Biochemist: The target is a helix-turn-helix domain-containing protein from Streptomyces: MSTLKDVTLWDRVSWKAVKEAKGLTYRQISEELGLYIGSVEKWFSGEKSPALIHQVALARVLGIPLSEALDNINDPDIRALLSITL

The starting design is a 73-residue minibinder: SEGLTRAEKIRIVREKKAQMRRLLEAIIARRRREVREAGEETEEGMERLERSIGNLKIVAIVADERLDAKYLN

Predicted starting complex, target first:
Amino acid sequence: MSTLKDVTLWDRVSWKAVKEAKGLTYRQISEELGLYIGSVEKWFSGEKSPALIHQVALARVLGIPLSEALDNINDPDIRALLSITL
Amino acid sequence: SEGLTRAEKIRIVREKKAQMRRLLEAIIARRRREVREAGEETEEGMERLERSIGNLKIVAIVADERLDAKYLN
Repeated sequence: MSTLKDVTLWDRVSWKAVKEAKGLTYRQISEELGLYIGSVEKWFSGEKSPALIHQVALARVLGIPLSEALDNINDPDIRALLSITL
Repeated sequence: SEGLTRAEKIRIVREKKAQMRRLLEAIIARRRREVREAGEETEEGMERLERSIGNLKIVAIVADERLDAKYLN
């Protein structure tokens, strides 16, 4: 029906592993992002999905390189925009 | 970018940013047209469209930062 697909750059399982490897708590992440801790907890449990703006902010908090995350997006328009940076 | 003067790097970044802005605008216009032509200008369709456009703008911001980092440090 819709030609407009949601865009996600994060991988909940692997990004949770990065969070745990760095010893970051949900509270530390929520404080860095300025968000309610319950929102962050629900993202990592899979109960809710973060909006793209929050995925970008989360990548920065976790130290995940945005270029790696963005290169995984399977949206032709986004790929076209990013190709200009090559 | 190696072997380029700073003036050349600035010109390249300006050209790439202009190209990106034109492409972004073209993509947004196309997505608006597609929603209209599909008869999806409902409240839900417009919400999805605006979220889609917001996502494109976020990507453009990150790409802009990538260009600066690559050429201008």

How does it sit on the target?

Structural biologist: Binder helix 1 lies along the target's Ala80, Leu81 and Ile84, with salt bridges to Asp75 and Asp77. Helix 2 runs past target Leu52, Ile53, Leu70 and Thr85, and the connecting loop meets the target's N-terminus. All structures and outcomes here are computed, with no experiment behind them.

Biochemist: With that design as the parent, should the binder edit Leu56Ala be avoided?

Structural biologist: Not necessarily; it's predicted to be neutral. This helix 2 leucine only grazes target Asp77, Ile78 and Leu81, and alanine still brushes the latter two, so there seems little to lose. The parent stays, since only improvements are carried forward.

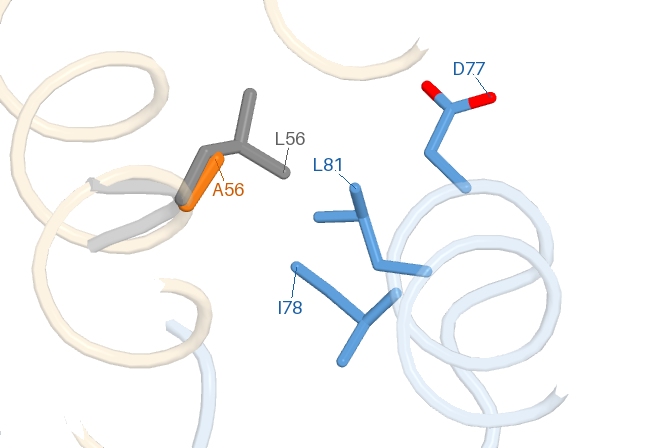
Leu56Ala near target Asp77, Ile78 and Leu81, with the old side chain gray, the new one orange and target residues blue. Dashes in these pictures mark polar contacts in a single prediction; the text follows the consensus of the predictions, so the two can differ.

Biochemist: How would Leu67Phe change engagement with the target?

Structural biologist: Modelled engagement is about unchanged. On helix 2, leucine rests against target Thr85, and the ring reaches Ile84 too. But binder Met20 loses target Ile84 and binder Val59 loses target Leu82, which may cancel the gain.

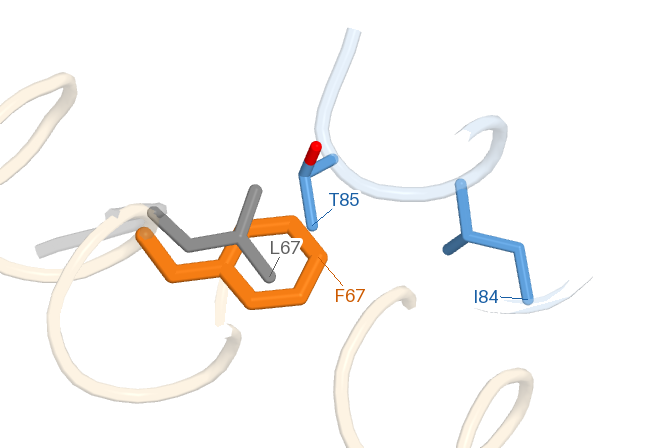
Leu67Phe beside target Ile84 and Thr85.

Biochemist: Would the Lys16Arg mutant bind more weakly than the parent, or more strongly?

Structural biologist: Probably neither; they're predicted to be roughly equal. Either long, positive side chain on helix 1 leans on target Ile84 and hydrogen-bonds to the backbone of Ile84 and Leu86.

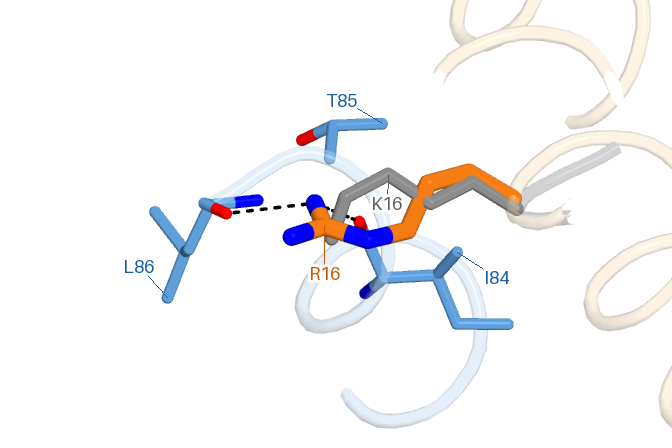
Lys16Arg with target Ile84, Thr85 and Leu86.

Biochemist: Does Glu40Leu push affinity up or down?

Structural biologist: Up, by prediction. Both versions of this loop residue touch target Met1, but leucine is plausibly a better partner for that greasy side chain. Binder Arg31 also gains packing against target Thr3, while binder Glu34 and Ser52 gain hydrogen bonds to it. Binder Leu49 loses target Leu4, and binder Arg66 its hydrogen bond to target Thr85, apparently at a tolerable cost. This mutant becomes the parent.

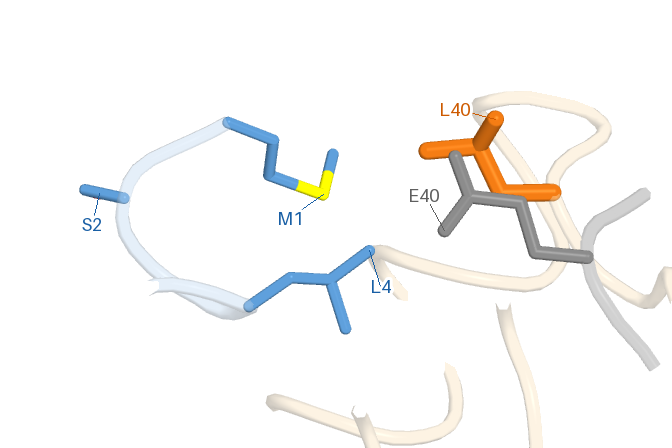
Glu40Leu near target Met1, Ser2 and Leu4.

Biochemist: Is Leu67His an edit to avoid?

Structural biologist: Not particularly; computed binding is about the same. Histidine trades leucine's packing on target Thr85 for Ile84 and Leu86, and hydrogen-bonds to the Ile84 backbone. Binder Lys16 shifts its own bond from there to target Thr85, so this looks more like a reshuffle than a gain.

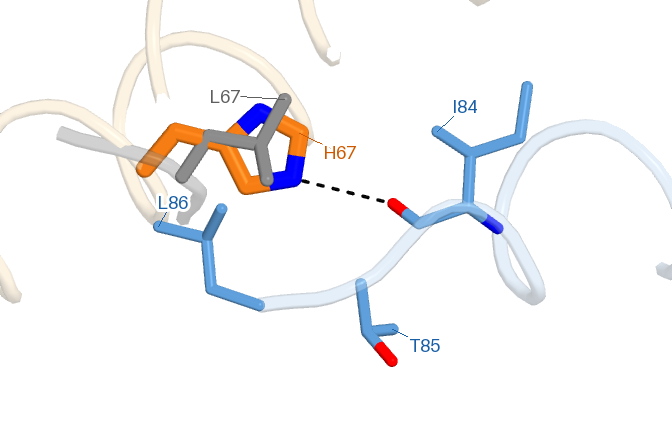
Leu67His with target Ile84, Thr85 and Leu86.

Biochemist: What would Ser52Ala do to engagement?

Structural biologist: It weakens predicted engagement. This helix 2 serine hydrogen-bonds to the backbone of target Thr3; alanine has no hydroxyl and settles against Leu4. Binder Arg31 and Glu34 lose contacts with target Thr3 too, suggesting that the serine helps position the target's N-terminal stretch. Serine stays.

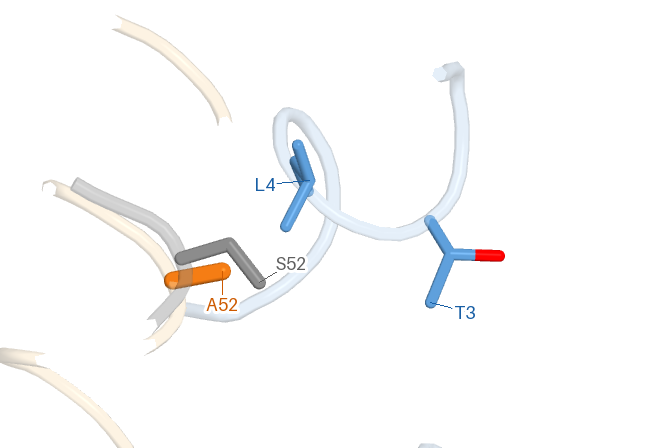
Ser52Ala beside target Thr3 and Leu4.

Biochemist: Would Ala63Thr be weaker or stronger than the parent?

Structural biologist: Weaker, the prediction says. Alanine on helix 2 lightly touches target Leu82 and Thr85; threonine also skims Leu81 and Ile84 without packing firmly. Despite some gains elsewhere, binder Val62 loses target Leu66. A branched, polar side chain may fit poorly against this largely hydrophobic surface.

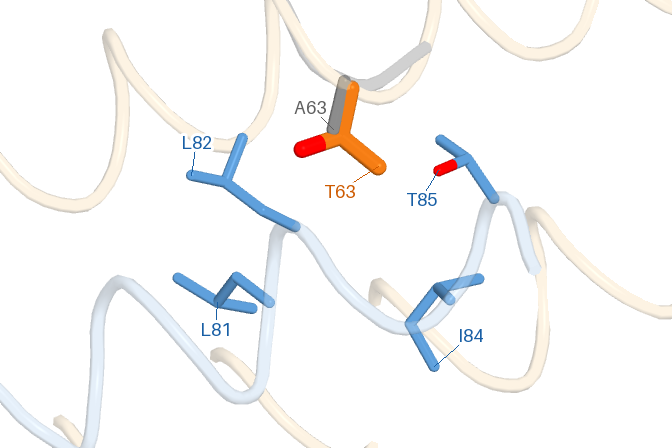
Ala63Thr among target Leu81, Leu82, Ile84 and Thr85.

Biochemist: Which way does Leu56Val move affinity?

Structural biologist: Neither way, as modelled. Valine keeps only leucine's glancing contact with target Leu81, while binder Leu23 loses target Ile84 and binder Leu24 loses target Leu81. As with alanine, position 56 seems to contribute little.

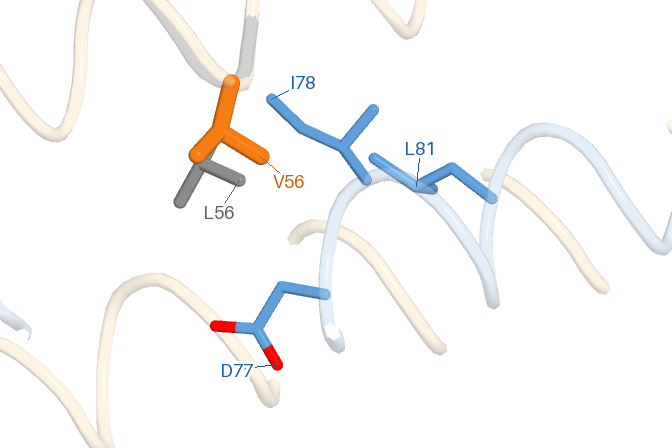
Leu56Val near target Asp77, Ile78 and Leu81.

Biochemist: Should Val62Leu be avoided?

Structural biologist: No, it boosts predicted binding greatly. Valine on helix 2 meets target Leu66 and Leu70, whereas leucine meets Val56 and Leu70. Its longer reach probably fills this hydrophobic patch better. Binder Arg66 also gains hydrogen bonds to target Ser67 and Thr85. The parent now carries Glu40Leu and Val62Leu.

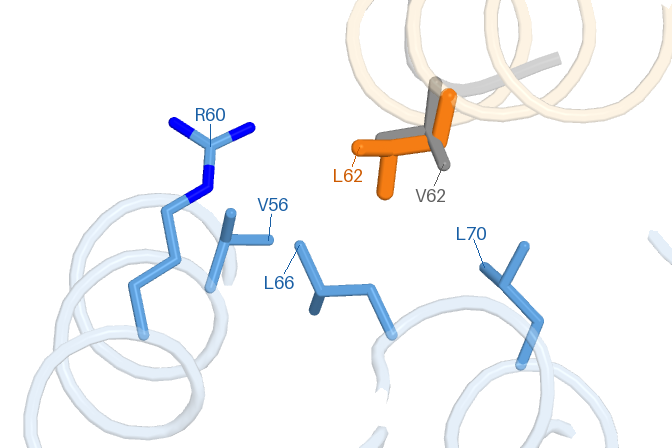
Val62Leu among target Val56, Arg60, Leu66 and Leu70.

Biochemist: How would Ile61Met affect engagement?

Structural biologist: It's expected to leave it much as it is. Although next to binder Leu62 on helix 2, neither isoleucine nor methionine makes lasting contact with the target.

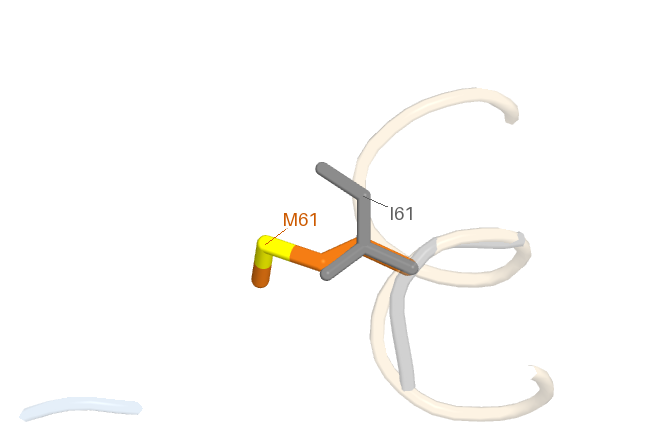
Ile61Met, with no target residue near enough to draw.

Biochemist: Would the Lys16Trp mutant bind more weakly or more strongly?

Structural biologist: More weakly, going by the prediction. Tryptophan still lies against target Ile84 but loses lysine's hydrogen bond to its backbone. Binder Arg66 also loses a hydrogen bond to target Ser67 and its hold on Thr85. Since arginine is tolerated at position 16, I infer a preference for a flexible, positive donor over a bulky ring. Lysine stays.

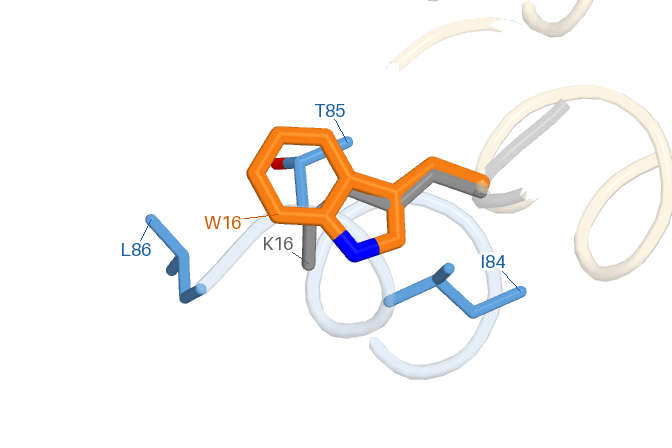
Lys16Trp with target Ile84, Thr85 and Leu86.

Biochemist: Does Gln19Arg raise or lower affinity?

Structural biologist: Neither, it seems from the models. Both residues reach from helix 1 to rest on target Ile84, and the added charge finds no partner there.

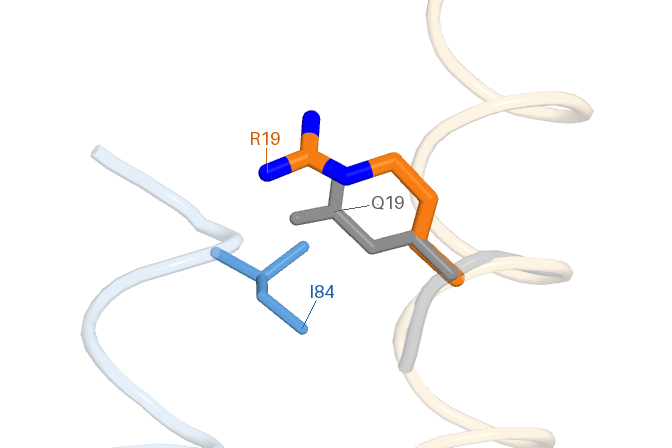
Gln19Arg beside target Ile84.

Biochemist: Should a designer steer clear of Asn55Ile?

Structural biologist: Yes, predicted binding drops sharply. The helix 2 asparagine sits against target Leu52, but isoleucine contacts Leu4 instead, and binder Ser52 and Leu56 join it there. Meanwhile, binder Arg31 loses its packing on target Thr3 and Asp77, and binder Glu34 its hydrogen bond to Thr3. The hydrophobic side chain may draw the target's N-terminal stretch into a poorer arrangement. Asparagine stays.

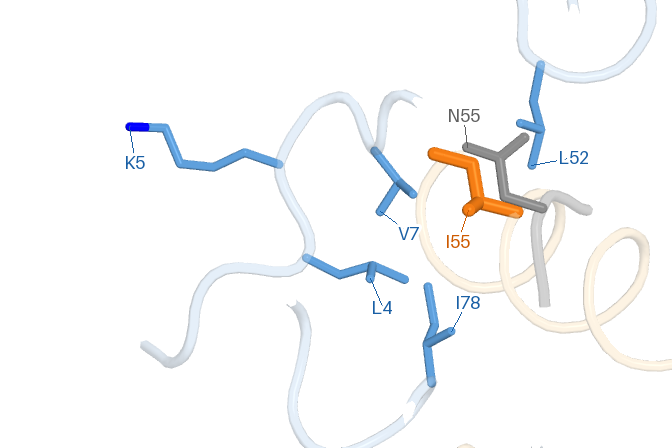
Asn55Ile among target Leu4, Lys5, Val7, Leu52 and Ile78.

Biochemist: How does engagement respond to Met20Leu?

Structural biologist: Computed engagement holds about level. Leucine keeps this helix 1 position's contact with target Ile84 and adds Leu81. Either hydrophobic side chain seems adequate.

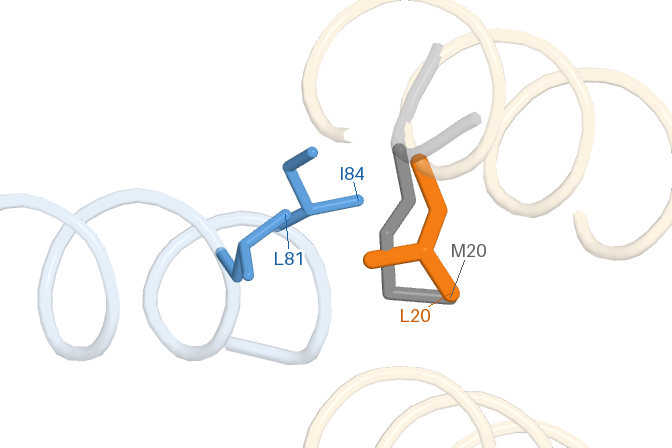
Met20Leu near target Leu81 and Ile84.

Biochemist: Would Arg66Ile bind more weakly than the parent, or more strongly?

Structural biologist: Probably neither; predicted binding is similar. From helix 2, arginine forms a salt bridge with target Asp71 and hydrogen bonds to Ser67 and Thr85, while isoleucine keeps only the packing against Thr85. The contacts don't explain why that costs so little, and it cautions against crediting those bonds for earlier outcomes.

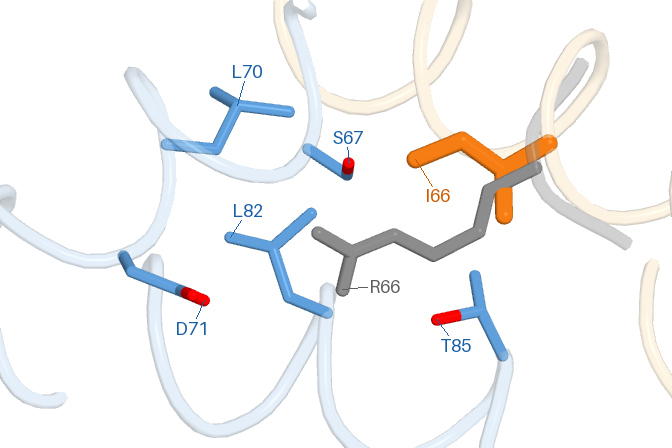
Arg66Ile with target Ser67, Leu70, Asp71, Leu82 and Thr85.

Biochemist: In your view, does Ile58Thr send affinity up or down?

Structural biologist: Up, according to the prediction. Both side chains on helix 2 lie against target Leu52 and Ile53, so the direct contacts don't account for it. However, binder Arg51 gains packing on target Asp6 and hydrogen bonds to the backbone of Ser49 and Pro50, while binder Arg66 loses its bond to target Thr85. Perhaps the smaller threonine lets the helix settle better against those target loops. The edit is kept.

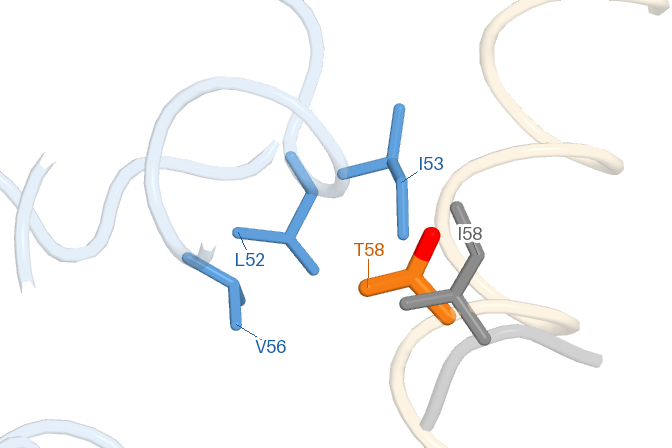
Ile58Thr beside target Leu52, Ile53 and Val56.

Biochemist: Which design comes out best overall?

Structural biologist: The one carrying Glu40Leu, Ile58Thr and Val62Leu. It's predicted to bind far better than the start, with a confidently modelled interface. Its sequence is: SEGLTRAEKIRIVREKKAQMRRLLEAIIARRRREVREAGLETEEGMERLERSIGNLKTVAILADERLDAKYLN

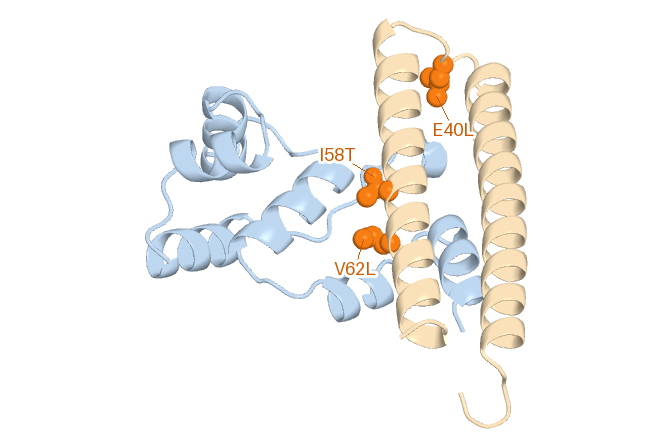
The final complex, with the target pale blue, the binder pale orange and the side chains that differ from the start as orange spheres.

Biochemist: So what does this target want from a binder?

Structural biologist: The predictions favor leucine at binder position 62 against target Val56 and Leu70, leucine at 40 beside target Met1, and threonine at 58 against target Leu52 and Ile53. They also favor keeping the binder's small polar Ser52 and Asn55, a compact Ala63, and lysine or arginine at 16 to bond with the target's C-terminal backbone.

Binder Leu23, Leu24, Ile27 and Val59 cover the hydrophobic surface around target Leu81. Binder Arg30, Arg31 and Arg51 pair with target aspartates, and binder Glu65 with target Arg60. None of these is varied, so their importance is inferred from contacts alone. Binder positions 19, 20, 56, 61, 66 and 67 tolerate the edits tried without clear benefit.

The predictions argue against tryptophan at binder position 16, losing the hydroxyl at 52, threonine at 63 and, most strongly, isoleucine at 55.